# Designing a minibinder against a Bacillales ADP-ribose pyrophosphatase

An aspartate in a surface loop stands out at this site on ADP-ribose pyrophosphatase from Bacillales, offering a binder both a negative charge and backbone available for hydrogen bonding. Near it lie an aromatic patch and another acidic loop.

Target sequence: MANYVKELRSFVGSRPIILVGSTIAVFNDHKEILLQYRSDTRDWGLPGGAMELGESLEETAKRELFEETGLTATSIELIDVLSGEELYFKYPHGDEVYNVIALYIANEVSGKLVMNDGESLDLKYFSLEDLPSQLEGRAKIIIDKHFI

Starting minibinder, 94 residues: SERDEELRALFRKVRRHLIEGDFRDPAAVERLWAAAREIVVGFPIEDFTDPEDFYAKEEAKELIIEVKRRGGGSEEDRRAIARLIELMEILIRR

Predicted structure:
């Protein structure tokens, strides 16, 4: 629930905070990567989001994948932890964050793509050689480092 | 903008159904959910230069997931739906 971050902001204002989350790469049988077009930022990114209180990063990855795409991952593998200056983001309302992102790859998934969340405008598999021009910066970093 | 007016027109339709609707009917809840989702996804992040509006959208996004998961119809689902309507009004009035 977004209540934790809102409550934290009531104490610290817009100054930078650290926010931890998971991102998960899903490939189909044609080695195309699943991307989500997000209404907030109007760009394509990997499924994922912030961990909730009491949640493991693995649980976060599976929950966010299901909520955002309808897919259930039966097993996942941690392949990187991203952090540092390139994970900085400043929201239009002034709040600043440095993200720490656990990157997973899904070994097996089931289900059909559905958009049951309040963010996704489209879900699509892309060839790694024909990625969309509106690719979110963190997704570009991940793909360039691990999959190209 | 034309898009903003389209979303406001959709909200007026949703609100009319809410006044007349029976929230114990799962089909009515599903129709409300679909319309609420369309409104919530229609406002990009650059529209939220006020933190209160940004966090209203974030709460609405979570309620959309909760209402879909539970299917509606309980007293707690009715309160979640009422809260979601309240949040949509905040988003539309910006």
């Amino acid at each position: 629930m977004a209540n934790y971050v809102k409550e934290l902001r009531s104490f610290v204002g817009s100054r930078p905070i650290i926010l931890v989350g998971s991102t998960i790469a899903v490939f189909n049988d044609h080695k195309e990567i699943l991307l989500q077009y997000r209404s907030d930022t109007r760009d394509w990114g990997l499924p994922g989001g912030a961990m909730e209180l009491g949640e493991s990063l693995e649980e976060t990855a599976k929950r966010e994948l299901f909520e955002e795409t309808g897919l259930t991952a039966t097993s996942i593998e941690l392949i990187d932890v991203l952090s540092g200056e390139e994970l900085y983001f400043k929201y239009p309302h002034g709040d600043e964050v440095y993200n720490v992102i656990a990157l997973y790859i899904a070994n097996e998934v089931s289900g059909k793509l559905v958009m049951n969340d309040g963010e996704s405008l489209d879900l699509k598999y892309f060839s790694l050689e024909d990625l969309p021009s509106q690719l979110e910066g963190r997704a570009k970093i991940i793909i360039d480092k691990h999959f190209i | 903008s034309e898009r903003d007016e389209e979303l406001r027109a959709l909200f007026r339709k949703v609100r009319r159904h809410l006044i007349e609707g029976d929230f114990r009917d799962p089909a009515a809840v599903e129709r409300l959910w679909a319309a609420a989702r369309e409104i919530v996804v229609g406002f990009p992040i650059e529209d939220f230069t006020d933190p209160e509006d940004f966090y209203a959208k974030e709460e609405a996004k979570e309620l959309i997931i909760e209402v879909k998961r539970r299917g509606g119809g309980s007293e707690e689902d009715r309160r979640a739906i009422a809260r979601l309507i309240e949040l949509m009004e905040i988003l539309i009035r910006r």

The aspartate, target D40, meets the loop between binder helices 2 and 3. Both helices touch the target's acidic loop, M115 to S120, and helix 3 also reaches the aromatic patch around Y91 and the target's N-terminus. All structures and effects described here come from computation, with no experimental measurement. Each mutant is built on and compared with the current lead, initially the starting design.

## 1. R37K and I45H

Together, R37K and I45H are expected to reduce affinity sharply. In the current lead, R37 on helix 2 forms a salt bridge with target D117 and hydrogen bonds to the backbone of M115, D117 and S120. Binder loop residue I45 rests against target D40, T41, Y91 and P92.

The mutant cannot be placed reliably on the target. Lysine lacks arginine's broad array of hydrogen bond donors, and histidine is more polar than isoleucine, so either could be responsible. Neither is kept.

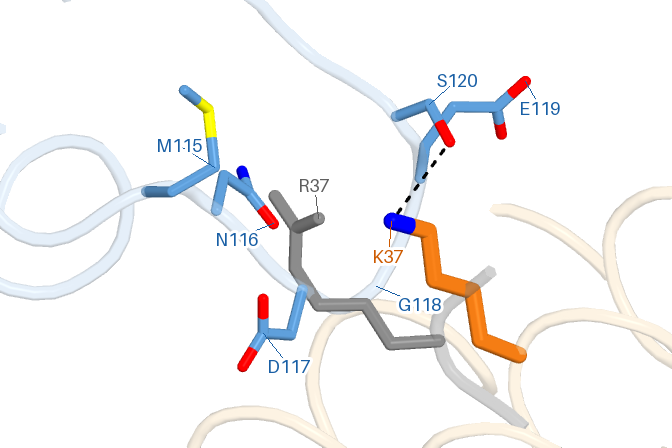
R37K beside target M115 to S120, with the old side chain in gray, the new one in orange and target residues in blue. Each close-up shows one of several predicted models, with close polar atoms joined by dashes; the description keeps to bonds found in a majority of the models.

## 2. P44N and F54T

The predicted effect of P44N with F54T is strongly negative. Binder loop residue P44 originally touches target R42, while F54 on helix 3 lies against target Y91 and H93. Threonine is probably too small to replace that aromatic surface, but the mutant has no dependable binding geometry, and a contribution from P44N cannot be excluded. Both are dropped.

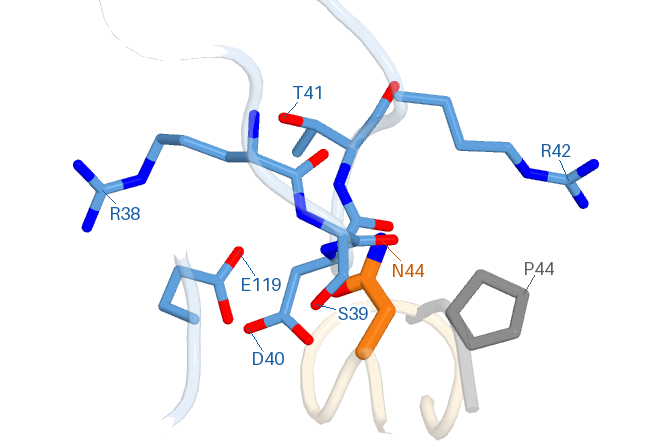
P44N laid onto the earlier design's pose, near target R38 to R42 and E119.

## 3. P44R and F48D

Combining P44R and F48D is predicted to be very damaging. In the current lead's loop, P44 meets target R42 and F48 only grazes target P92 and H93. Arginine might be repelled by R42, or losing the phenylalanine might unsettle the binder loop. No convincing complex emerges to distinguish these explanations, and the starting design stays.

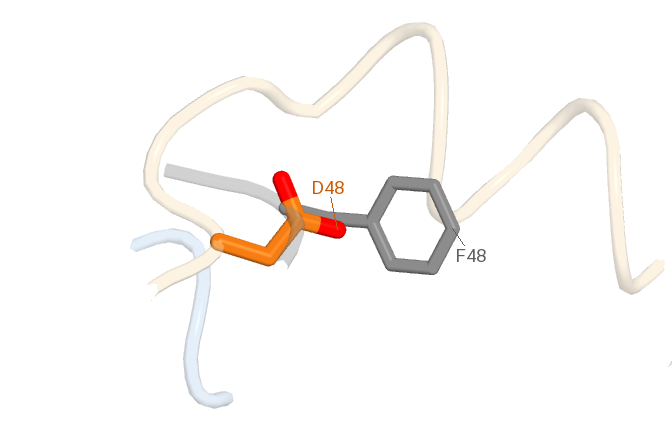
F48D, with no target residue close enough to be drawn.

## 4. I45E

The I45E mutant is expected to be a much weaker binder. Binder I45 makes a main-chain hydrogen bond with the backbone of target D40 and sets its side chain against Y91 and P92. With glutamate, the binder's placement becomes uncertain. A carboxylate probably fits poorly among nonpolar rings and beside the negative D40, and isoleucine is retained.

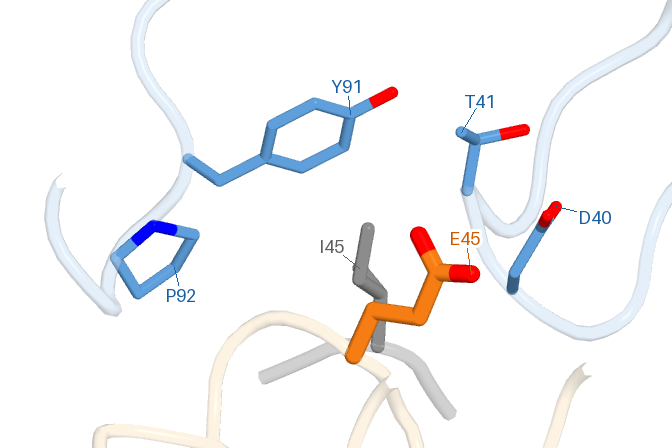
I45E with target D40, T41, Y91 and P92.

## 5. L18A and P51A

L18A plus P51A is expected to enhance affinity. Position 18 on helix 1 has no consistent target contact before or after, and A51 on helix 3 touches target H93 as the proline did. Elsewhere, binder I45 gains contact with target F89, while binder R37 loses its hydrogen bond to the backbone of target M115.

Replacing proline may let the neighboring loop settle against the aromatic patch, although the mutations are not tested separately. Both enter the current lead.

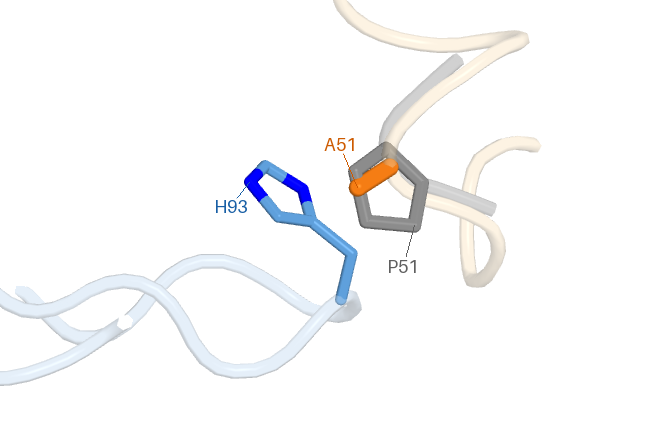
P51A next to target H93.

## 6. W33E

W33E is predicted to be highly damaging. The tryptophan on helix 2 lies against target N116, and without it no reliable complex is obtained. Glutamate removes a broad packing surface and brings negative charge toward an already acidic loop, either of which could explain the result. W33 stays.

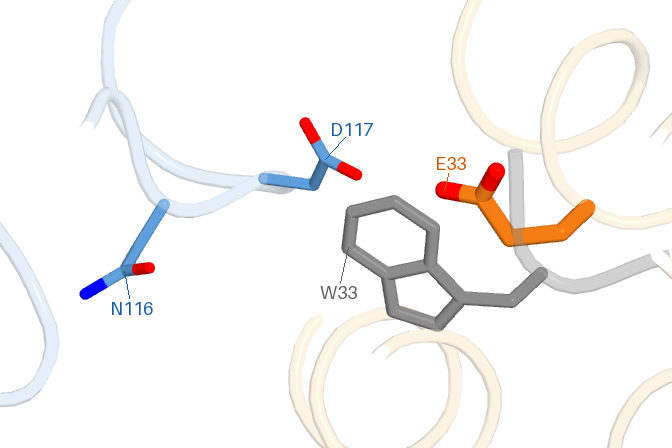
W33E near target N116 and D117.

## 7. Y55F and I65M

For Y55F with I65M, both on helix 3, the predicted effect is negative. F55 still touches target V5 and K6 and adds R9, but it lacks the hydroxyl that bonded to target D95. M65 keeps contact with target D117 and loses E67.

Despite some new contacts elsewhere, binder R37 also loses its salt bridge and hydrogen bond to target D117. These polar losses plausibly outweigh the gains, though neither mutation can be blamed alone. The pair is discarded.

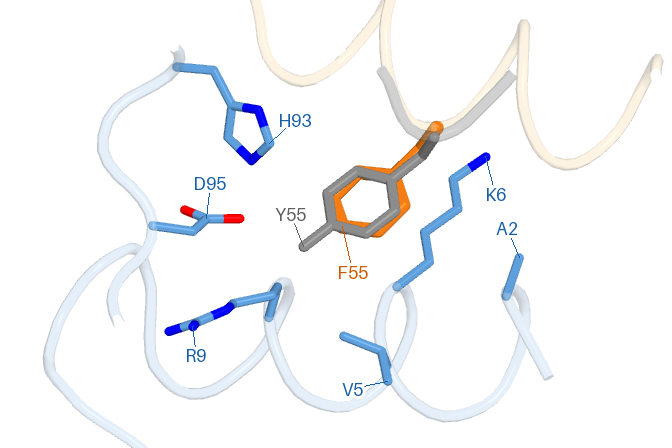
Y55F among target A2, V5, K6, R9, H93 and D95.

## 8. P44T

P44T is predicted to be advantageous. In the current lead, this loop proline only brushes target S39, D40 and R42. Threonine packs against R42, and the backbone of binder V41 gains a hydrogen bond to the same arginine. A less constrained loop may fit this edge of the site more closely. T44 is carried forward.

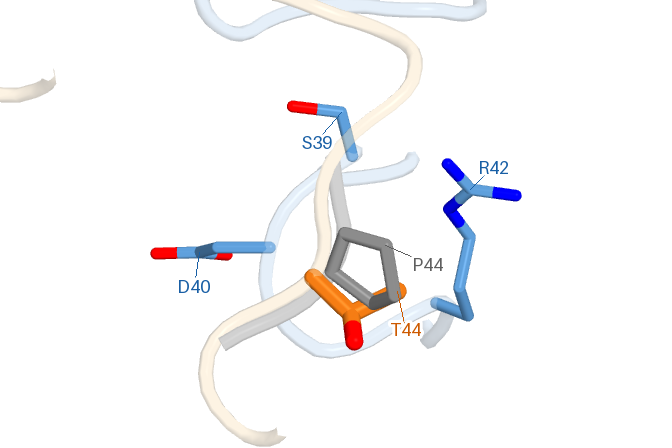
P44T beside target S39, D40 and R42.

## 9. D50L

D50L is expected to reduce affinity. Either side chain at this binder loop position makes only glancing contact with target H93, so the effect appears indirect. Target D117 loses its salt bridge with binder R37 and its contact with binder I64, and the backbone of binder G42 no longer bonds to target R42. A new hydrogen bond from binder W33 to the backbone of target N116 apparently fails to compensate. D50 remains.

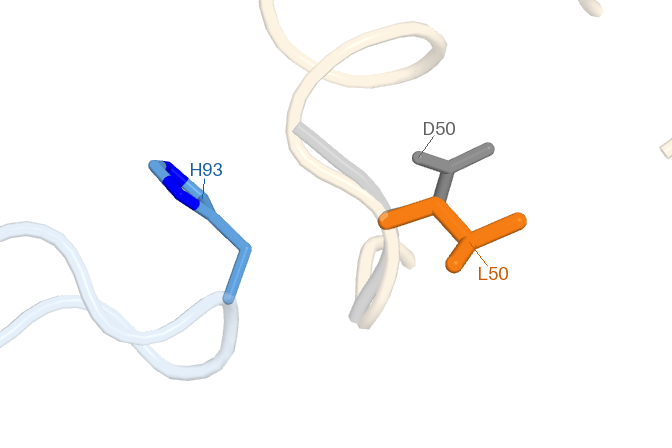
D50L near target H93.

## 10. K57A

With K57A, the design is expected to be a far weaker binder. K57 on helix 3 forms a salt bridge with target D40 in the starting design, but scarcely reaches it in the current lead. So light a contact does not explain why the mutant lacks a well-defined placement. The positive charge may help at longer range near this acidic surface, and lysine is kept.

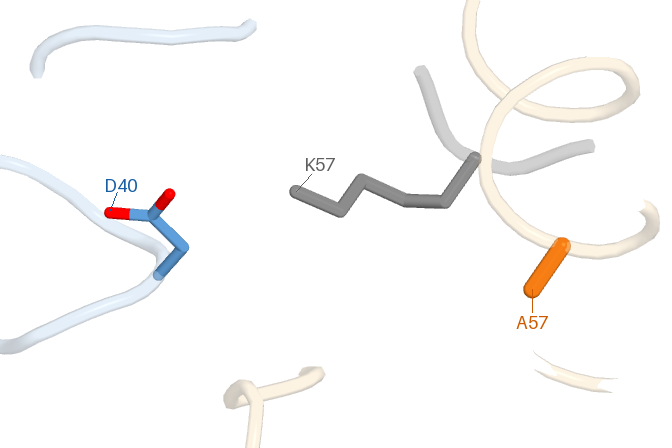
K57A with target D40.

## 11. H17Y and D50L

H17Y together with D50L is predicted to be tolerated, with essentially no change. Position 17 on helix 1 makes no lasting target contact in either form, and binder position 50 still just skims target H93. Since D50L alone is unfavorable, H17Y may offset it, but the contacts do not show how. Neither is adopted.

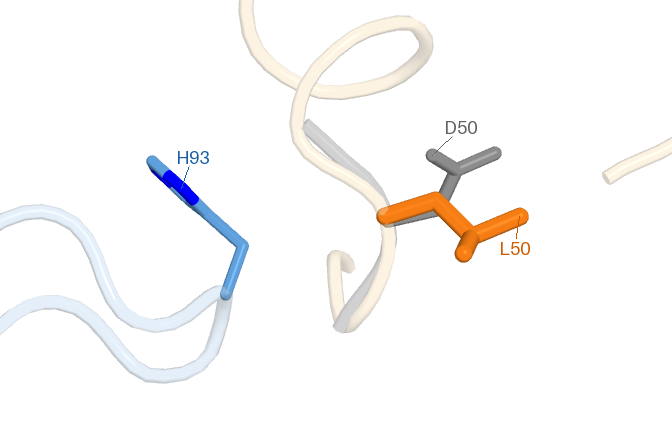
D50L in the double mutant, beside target H93.

## 12. V41H and K61H

V41H and K61H together are expected to reduce affinity greatly. On helix 2, H41 preserves valine's contacts with target S39, R42 and L121. Both histidines hydrogen bond to the backbone of target G118, but H61 on helix 3 gives up the lysine's salt bridge with target E119.

Binder I45 also loses target P92, and binder R83 approaches the like-charged target K6. Mostly neutral histidine probably replaces lysine poorly, while extra bulk at position 41 may shift the fit. Their separate effects are unknown, and both are rejected.

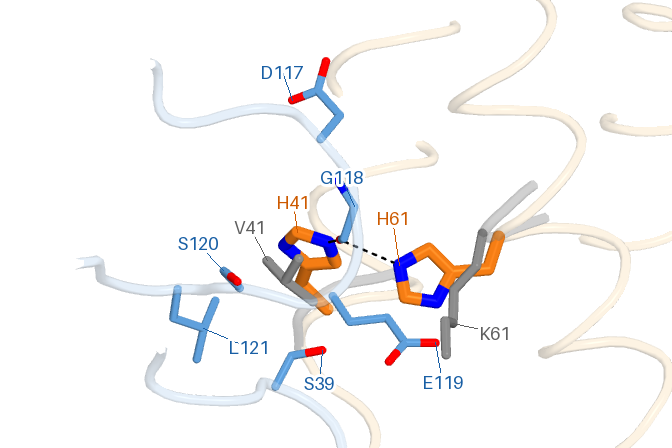
V41H and K61H with target S39 and D117 to L121.

## 13. I19R and M88L

The predicted effect of I19R with M88L is positive. Neither position, on helices 1 and 4 respectively, consistently touches the target before or after. At the interface, binder G42 merely loses its backbone hydrogen bond to target R42, so contacts do not account for the gain. An effect on the binder's own fold is possible. Both mutations join the current lead.

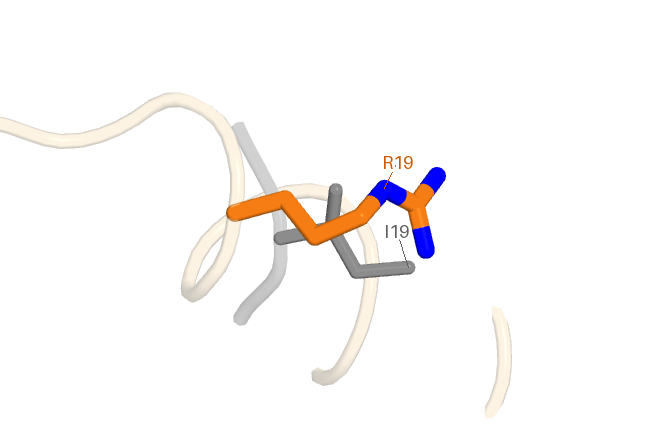
I19R, with no target residue near enough to show.

## 14. I45M

I45M is expected to leave affinity about the same. Methionine in the binder loop preserves the backbone hydrogen bond with target D40 and the packing against D40, F89, Y91 and P92, though binder E62 loses contact with target M1. Compared with I45E, this suggests that hydrophobic character matters more here than exact shape. The current lead keeps isoleucine.

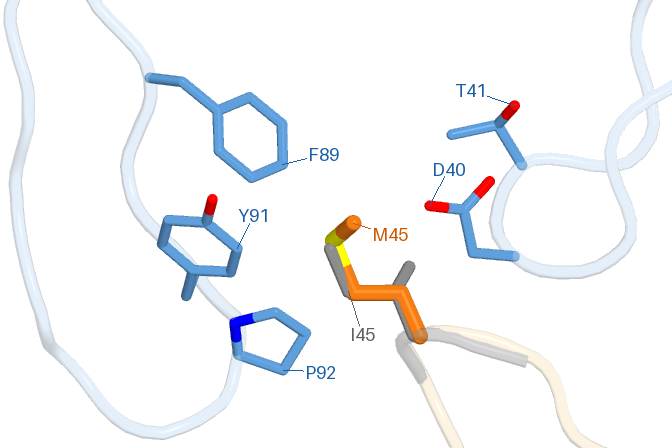
I45M against target D40, T41, F89, Y91 and P92.

## 15. T44G and I65R

Pairing T44G with I65R is predicted to be damaging. Glycine in the binder loop gives up most of threonine's contact with target R42. R65 on helix 3 gains a salt bridge with target E67 but leaves D117, and binder E62 stops packing against target M1 and A2. Lost packing and a looser loop may outweigh the new ion pair, though the individual effects are unresolved. Neither mutation is kept.

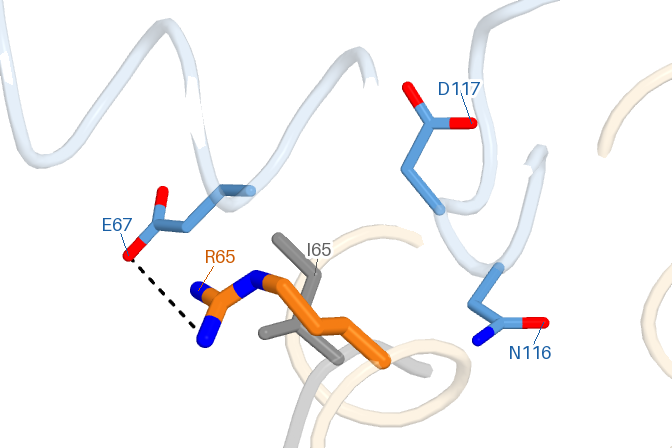
I65R near target E67, N116 and D117.

## The final design

The best design is mutant 13, which carries L18A, I19R, P44T, P51A and M88L. It is expected to be a much stronger binder than the starting design, and its interface is modelled with confidence.

Final sequence: SERDEELRALFRKVRRHAREGDFRDPAAVERLWAAAREIVVGFTIEDFTDAEDFYAKEEAKELIIEVKRRGGGSEEDRRAIARLIELLEILIRR

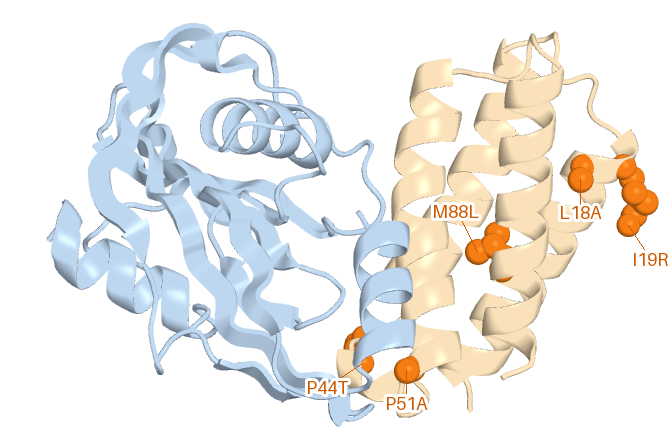
The final complex, with the target in pale blue, the binder in pale orange and side chains that differ from the start as orange spheres.

## What this target wants from a binder

At the target's aromatic patch, the predictions favor isoleucine or methionine at binder position 45, with its backbone bonded to target D40. Beside it, they prefer threonine to proline at position 44, facing target R42. Binder F54 against target Y91 and H93, and binder Y55 bonded to target D95, also appear useful, although both are changed only in double mutants.

Toward the acidic loops, the predictions favor tryptophan at binder position 33 and lysine at 57. Contacts and double mutants also support binder R37 opposite target D117 and binder K61 opposite target E119, with the binder's V41 and I65 supplying nonpolar packing.

The clearest things to avoid are glutamate at binder position 33 or 45 and alanine at 57. New polar contacts are not predicted to pay off in the mutants that also sacrifice existing salt bridges or packing.